# Editing a minibinder against a DinB-like protein

The starting design is a 64-residue minibinder set against a DinB-like domain-containing protein from an Ignavibacteria bacterium. All structures and changes in binding described here are predictions, not measurements.

Target sequence: MSGNSNIELLKWMLEDVRKVTLNGVEHLTEDQLFIPPVEGEYPIGAYLMHLAECEIYWLEVLSGIEQSEELKKEAYYDTWFDAFKTPSPPLTPPSKDDYHKVLKKSRSNFIDYISGMKDDELDEFVIRKSRDKEVKISKKWIIYHIIEHEAHHRGQMQMLIRKAGWNRK

Starting design: MVREILRKAKKIENPYLRIRARDLVPYVDYRGDDDADEILEEVESLIDNGDFDDLEELSLINYR

This is the structural model for those sequences.
Amino acid sequence: MSGNSNIELLKWMLEDVRKVTLNGVEHLTEDQLFIPPVEGEYPIGAYLMHLAECEIYWLEVLSGIEQSEELKKEAYYDTWFDAFKTPSPPLTPPSKDDYHKVLKKSRSNFIDYISGMKDDELDEFVIRKSRDKEVKISKKWIIYHIIEHEAHHRGQMQMLIRKAGWNRK
Amino acid sequence: MVREILRKAKKIENPYLRIRARDLVPYVDYRGDDDADEILEEVESLIDNGDFDDLEELSLINYR
């Protein structure tokens, strides 16, 4: 057995979970991605950008490498789904290409970083600062979390699509 | 506990934080981590006191 088989398995999981996410929403129009599918819910597009904003966040925690402000703006980082302090949601529907490009960029950056990791780094810890606390988080948990987080929100998106009557025919 | 916290969360004025609290509370409960009850009590206290900046941060810690 060669190299970093656990890293390669995680990369495969990252690619597969994204493929399924995108397949599940590819039939939606730009307007459907932009408007709430059910009253009182986030738009599906906000969920999609949220996958990118969280991937950007966790890559900064994992790598210690600050991600570009341009990418954060393209993902509506902290301004649409997580818009607590500085809400600035899109004013008109983003194009499907806008979603795909951001999701591809955030995923490519994440994959590029972990491609340089070795399997024995997966049990190492990073420090996440949170309010008045510092929390140790394993690198493997961060990578796993991106995968399960996407599957979690995909479940929410698919239930909302069903409730809105926006199922693929 | 969850139902009472959710009822209080419906009154949060910030619509994004309101939705986030609605989703965070069942998530913390069903994960069942050792500190789940402590986190839920903190969420309720922050809502009761109107400490929404702290609620925001707590949600990012536990649901991001």

The binder's second helix lies along the target's loops, with Y16 and I19 against target Y42, R20 paired with D82, and R22 paired with E41. Its fourth helix meets target F84, K85 and the stretch from R128 to R131. At the tail, binder Y63 and R64 reach the target's helices.

Each step is compared with the best design so far, and only edits that improve on it are carried forward.

## N to L at position 14

Problem: Binder N14, in a loop, grazes target F84. What does leucine do here?

Solution: The edit is computed to be unfavorable. No reliable pose emerges, so contacts cannot explain why.

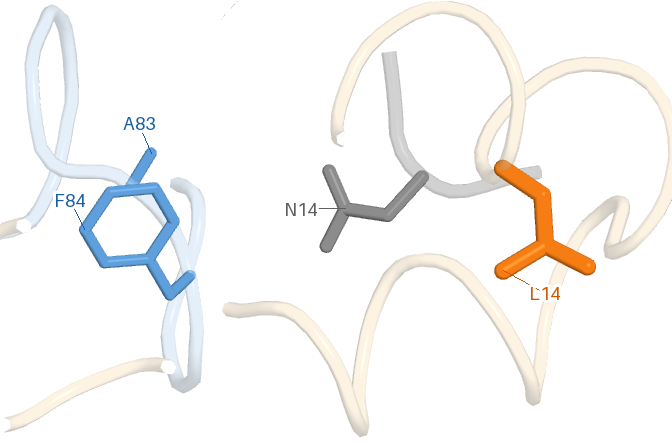
N to L at position 14, laid onto the earlier pose near target A83 and F84, with the old side chain gray, the new one orange and target residues blue. Each close-up shows one of several predicted models, with close polar atoms joined by dashes; the text counts only contacts that most of the models share.

## L to Y at position 17, L to Q at position 60

Problem: Binder L17, in the second helix, has no lasting contact, while L60, in the fourth, rests on target F84. How do tyrosine and glutamine compare?

Solution: Predicted binding is about the same. Y17 finds no partner, and Q60 lies against target D82 and F84, perhaps covering for leucine.

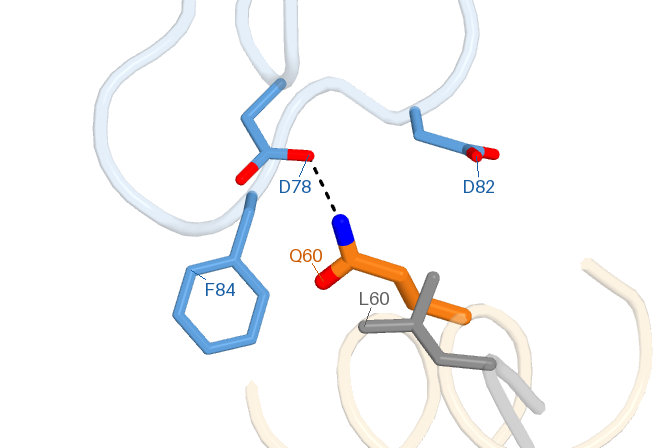
L to Q at position 60, near target D78, D82 and F84.

## N to D at position 14

Problem: What if binder N14, at the edge of target F84, becomes aspartate?

Solution: The computed effect is neutral. D14 holds no steady contact, suggesting that the light touch on F84 contributes little in this design.

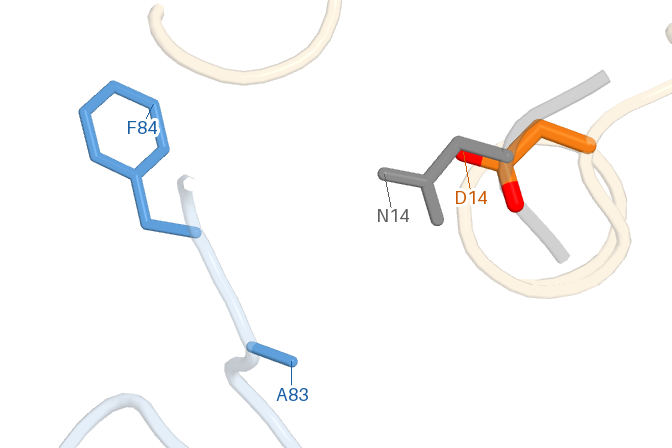
N to D at position 14, near target A83 and F84.

## R to E at position 64

Problem: Binder R64 forms salt bridges with target D78 and D82, lies against C54 and Y57, and makes backbone hydrogen bonds to W58 and H145. What follows from reversing its charge?

Solution: Little changes in predicted binding. E64 keeps the backbone bonds and hydrogen-bonds to target H50, H149 and H153. These new bonds may offset the lost salt bridges and the like charge of nearby D82.

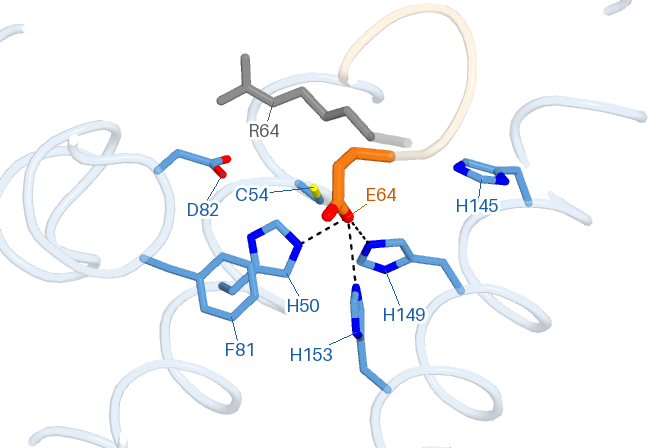
R to E at position 64, among target H50, D82, H149 and H153.

## E to Y at position 42, L to V at position 46

Problem: In the binder's third helix, E42 pairs with target R131 and L46 has no regular contact. How do tyrosine and valine fare?

Solution: The pair is computed to make no real difference. Binder Y42 only brushes R131 and V46 finds no partner, so that salt bridge seems dispensable.

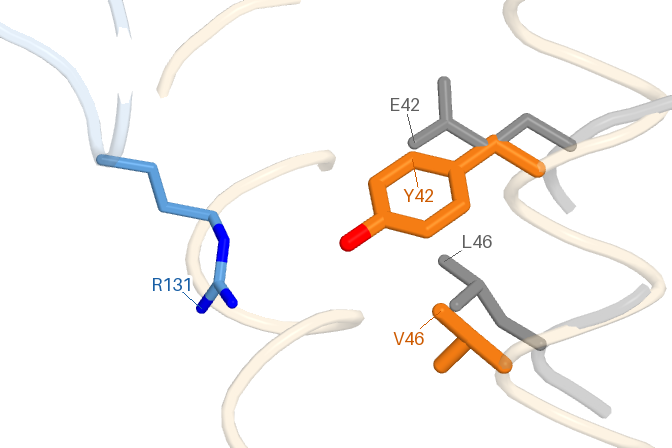
E to Y at position 42 and L to V at position 46, with target R131.

## N to Y at position 62

Problem: Binder N62, ending the fourth helix, has no steady partner. What does tyrosine change?

Solution: This edit is computed to be favorable and is kept. Y62 hydrogen-bonds to target K133, probably thanks to its longer reach. Binder E56 also gains a bond to the backbone of target F84, while binder Y30 loses its bond to H152.

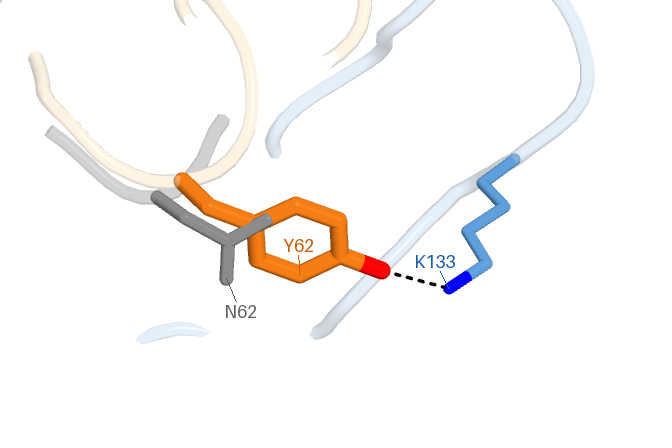
N to Y at position 62, beside target K133.

## R to M at position 64

Problem: Binder R64 still pairs with target D78 and D82. What happens with uncharged methionine?

Solution: The computed result is unfavorable. M64 keeps the backbone bonds and rests on target C54 and Y57, but the salt bridges go. Unlike glutamate, it adds no hydrogen bonds in exchange, which may explain the difference.

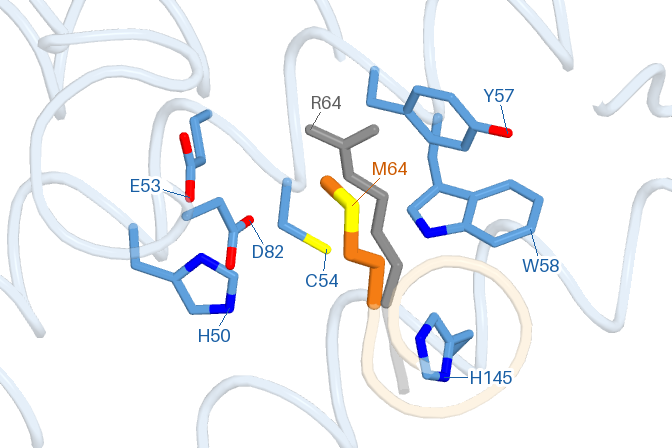
R to M at position 64, near target C54, Y57 and D82.

## R to N at position 20, R to I at position 64

Problem: Binder R20 and R64 both form salt bridges with target D82. How does the design respond to asparagine and isoleucine?

Solution: Together they are computed to be unfavorable, and the binder has no dependable pose. Removing both positive charges from this acidic loop is a plausible cause, though neither edit is isolated.

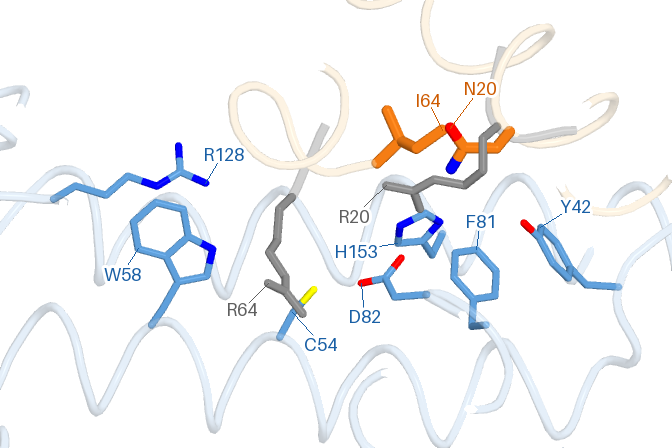
R to N at position 20 and R to I at position 64, laid onto the earlier pose near target Y42, W58 and D82.

## Y to R at position 27, R to E at position 64

Problem: Binder Y27, in the second helix, skims target H145 and E148, while R64 pairs with D78 and D82. What do arginine and glutamate do together?

Solution: The prediction is unfavorable, although R27 pairs with target E148 and E64 again bonds to the histidines. Glutamate alone was neutral earlier, which casts suspicion on R27, but the design has since gained Y62.

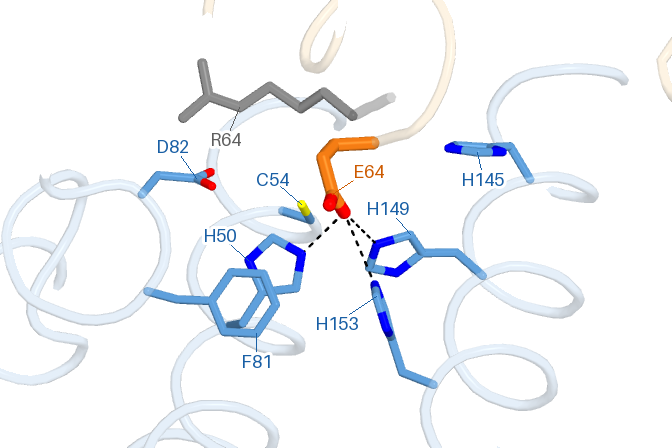
R to E at position 64, among target H50, D82, H149 and H153.

## Y to R at position 16, I to K at position 19

Problem: Binder Y16 and I19 both rest on target Y42, and I19 also touches E41. What if both become positively charged?

Solution: Computed binding stays roughly level. R16 turns to target P87 and the K85 backbone. K19 pairs with target E41 while binder R22 loses that pairing, so one salt bridge may simply replace another.

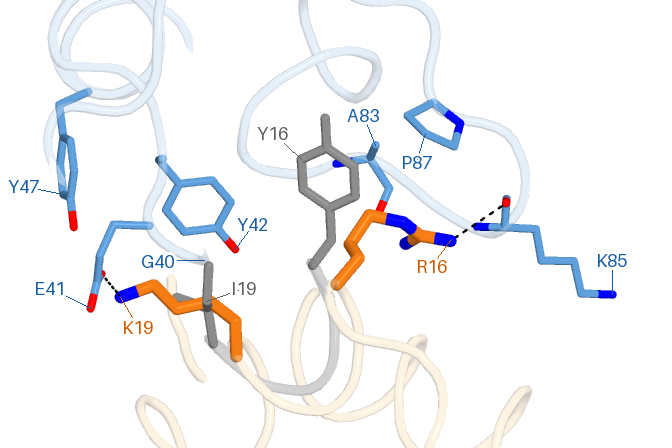
Y to R at position 16 and I to K at position 19, near target E41, Y42, K85 and P87.

## Y to F at position 63

Problem: Binder Y63 hydrogen-bonds to target H152 and Q156 and lies against H152 and H153. What does removing its hydroxyl do?

Solution: The edit is computed to be unfavorable. F63 loses the hydrogen bonds and scarcely reaches H152, suggesting that the hydroxyl holds the ring in place.

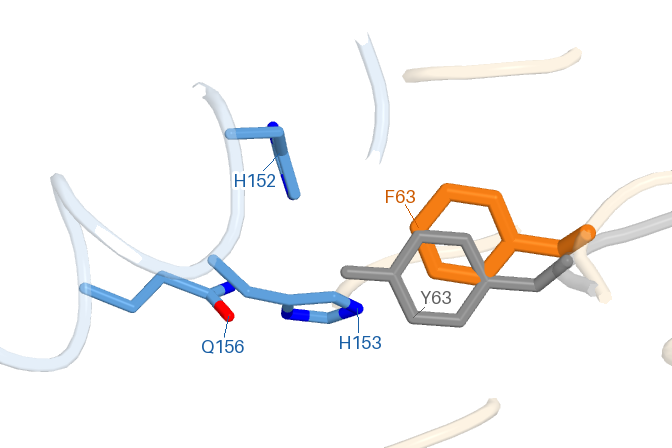
Y to F at position 63, near target H152, H153 and Q156.

## Y to N at position 16, I to F at position 61

Problem: Binder Y16 sits on target Y42. I61, in the fourth helix, touches target S130 and makes a backbone bond to R128. How do asparagine and phenylalanine fare?

Solution: The pair is computed to be favorable, and both edits are carried forward. N16 hydrogen-bonds to target Y42 and touches P87. F61 keeps the backbone bond and spreads over R128, S130 and V135. Broader coverage of these strands may help, but either edit could be responsible.

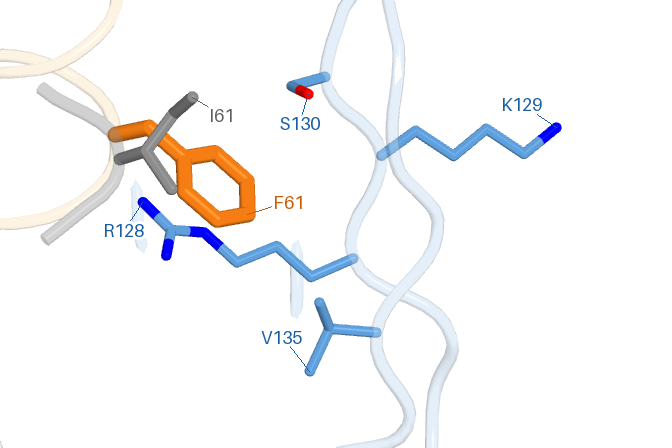
I to F at position 61, beside target R128, S130 and V135.

## S to I at position 59

Problem: Binder S59, in the fourth helix, makes no lasting target contact. Does isoleucine make a difference?

Solution: It is computed to be strongly favorable and joins the best design so far. I59 has no steady contact either, so direct contacts do not explain the gain. Elsewhere, binder N14 and N16 gain bonds to the backbone of target F84 and W80, respectively. Isoleucine may steady the binder's fold or shift how it sits.

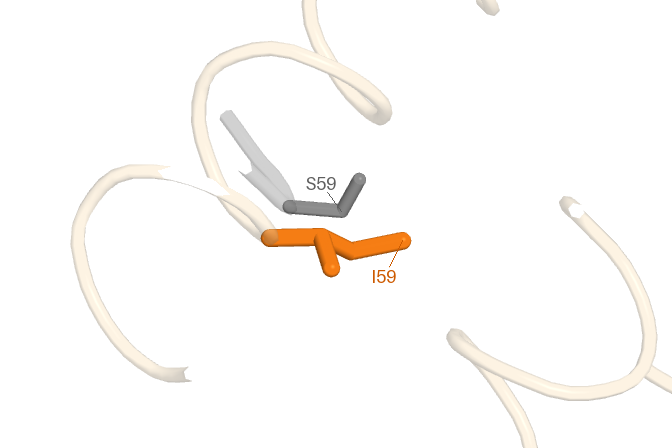
S to I at position 59, with no target residue close enough to draw.

## N to K at position 16, N to D at position 49

Problem: Binder N16 now touches target Y42 and F84 and bonds to the backbone of W80, F81 and A83. N49, in the third helix, has no partner. What do lysine and aspartate bring?

Solution: The computed outcome is unfavorable. K16 retains only the contact with Y42, and D49 finds none. Losing the amide's bonds to the loop is the likelier cause, though the edits come together.

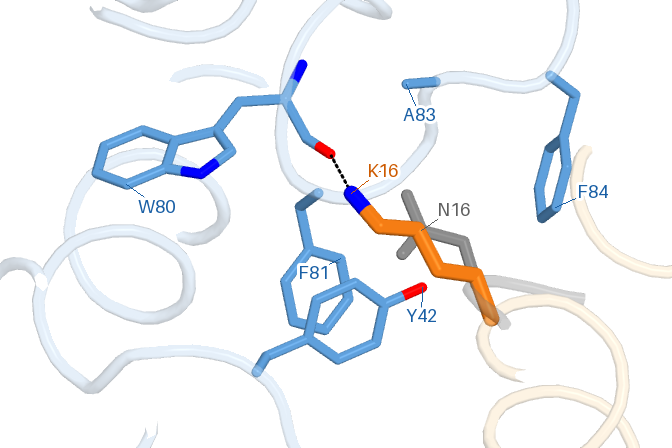
N to K at position 16, near target Y42, W80, F81, A83 and F84.

## I to K at position 19, L to K at position 60

Problem: Binder I19 lies against target E41 and Y42, and L60 against D82 and F84, with a backbone bond to R128. How does lysine suit both places?

Solution: This pair is computed to be strongly unfavorable, despite new salt bridges from K19 to target E41 and from K60 to D78. The backbone bond to R128 disappears, as does binder R22's pairing with E41. Earlier pairs containing K19 or Q60 were neutral, so charge at position 60 may be the trouble, although this is not isolated.

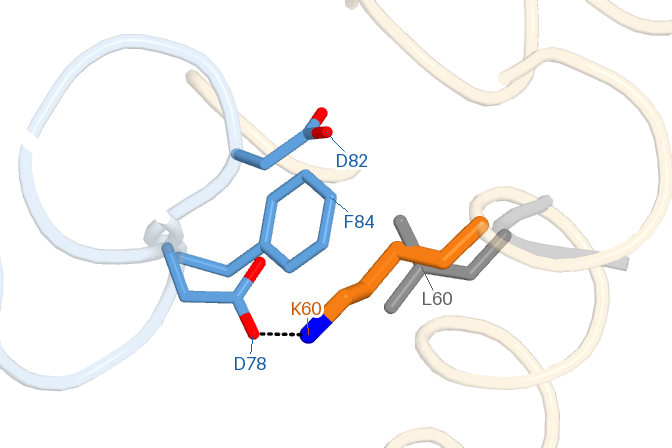
L to K at position 60, near target D78, D82 and F84.

## E to Q at position 56

Problem: Binder E56, in the fourth helix, rests on target F84. What if glutamine removes its charge?

Solution: The prediction is unfavorable. Q56 still touches F84, but binder N14 and N16 lose bonds to that loop's backbone, and binder D53 loses its salt bridge with target K85. A negative charge near K85 may help position the loop.

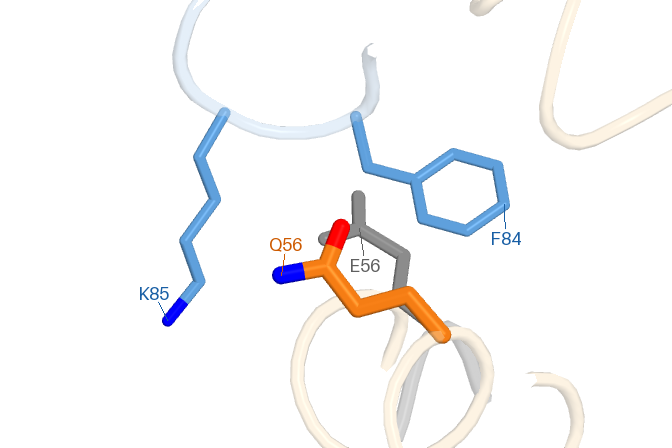
E to Q at position 56, near target F84 and K85.

## N to Q at position 14, E to W at position 57

Problem: Binder N14 now touches target F84 and bonds to its backbone, while E57, in the fourth helix, just reaches R131. What do glutamine and tryptophan change?

Solution: They are computed to be favorable, and both are kept. Q14 preserves asparagine's contacts. W57 hydrogen-bonds to target S130 and lies across S130, R131 and K133, and binder E56 pairs with K85. The broad ring against long side chains is a likely contributor, though it is not tested alone.

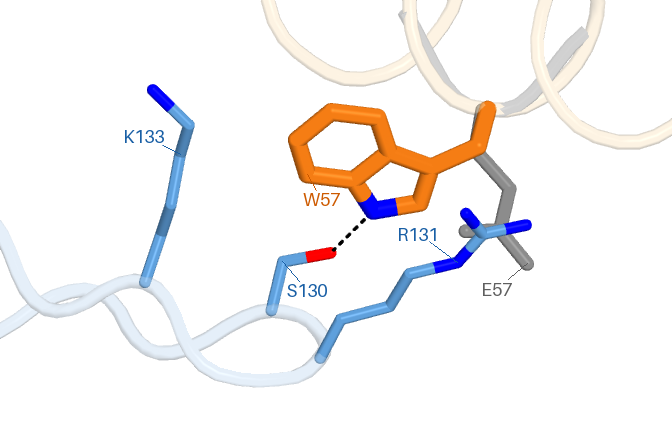
E to W at position 57, beside target S130, R131 and K133.

## I to Y at position 19

Problem: Binder I19 sits against target E41 and Y42. How does tyrosine fit?

Solution: The edit is computed to be strongly unfavorable. Y19 touches target G40 and Y42 but leaves E41, and binder D23 loses a hydrogen bond to target Q156. The rigid ring may push the helix out of place.

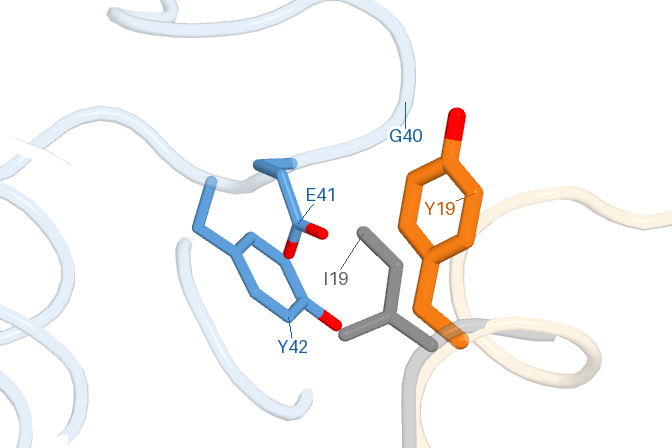
I to Y at position 19, near target G40, E41 and Y42.

## What this target wants from a binder

The best design overall carries Q14, N16, W57, I59, F61 and Y62. Its predicted binding is far better than the start's, and its interface is modelled with confidence.

Final design: MVREILRKAKKIEQPNLRIRARDLVPYVDYRGDDDADEILEEVESLIDNGDFDDLEWLILFYYR

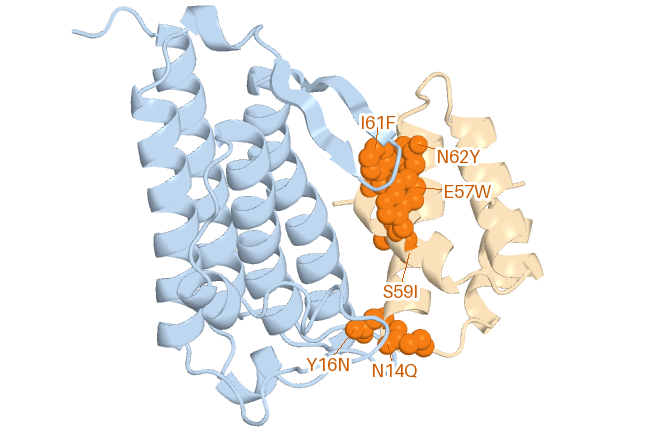
The final complex, with the target pale blue, the binder pale orange and the side chains that differ from the start as orange spheres.

Along the target's strands, from R128 to V135, the predictions favor aromatic side chains at binder positions 57, 61 and 62, though only Y62 is tested alone. They also favor isoleucine over serine at position 59, a large gain without direct contact.

At the target loop from W80 to K85, the preferred design has amides at binder positions 14 and 16 bonding to the backbone, R20 paired with D82, glutamate at 56 and leucine at 60. Against the target's helices, the predictions favor tyrosine with its hydroxyl at 63, and a side chain at 64 that makes salt bridges or hydrogen bonds.

They argue against leucine at 14, tyrosine at 19, glutamine at 56, phenylalanine at 63 and methionine at 64. Lysines at 19 and 60 together also fare poorly, a reminder that new salt bridges need not improve predicted binding.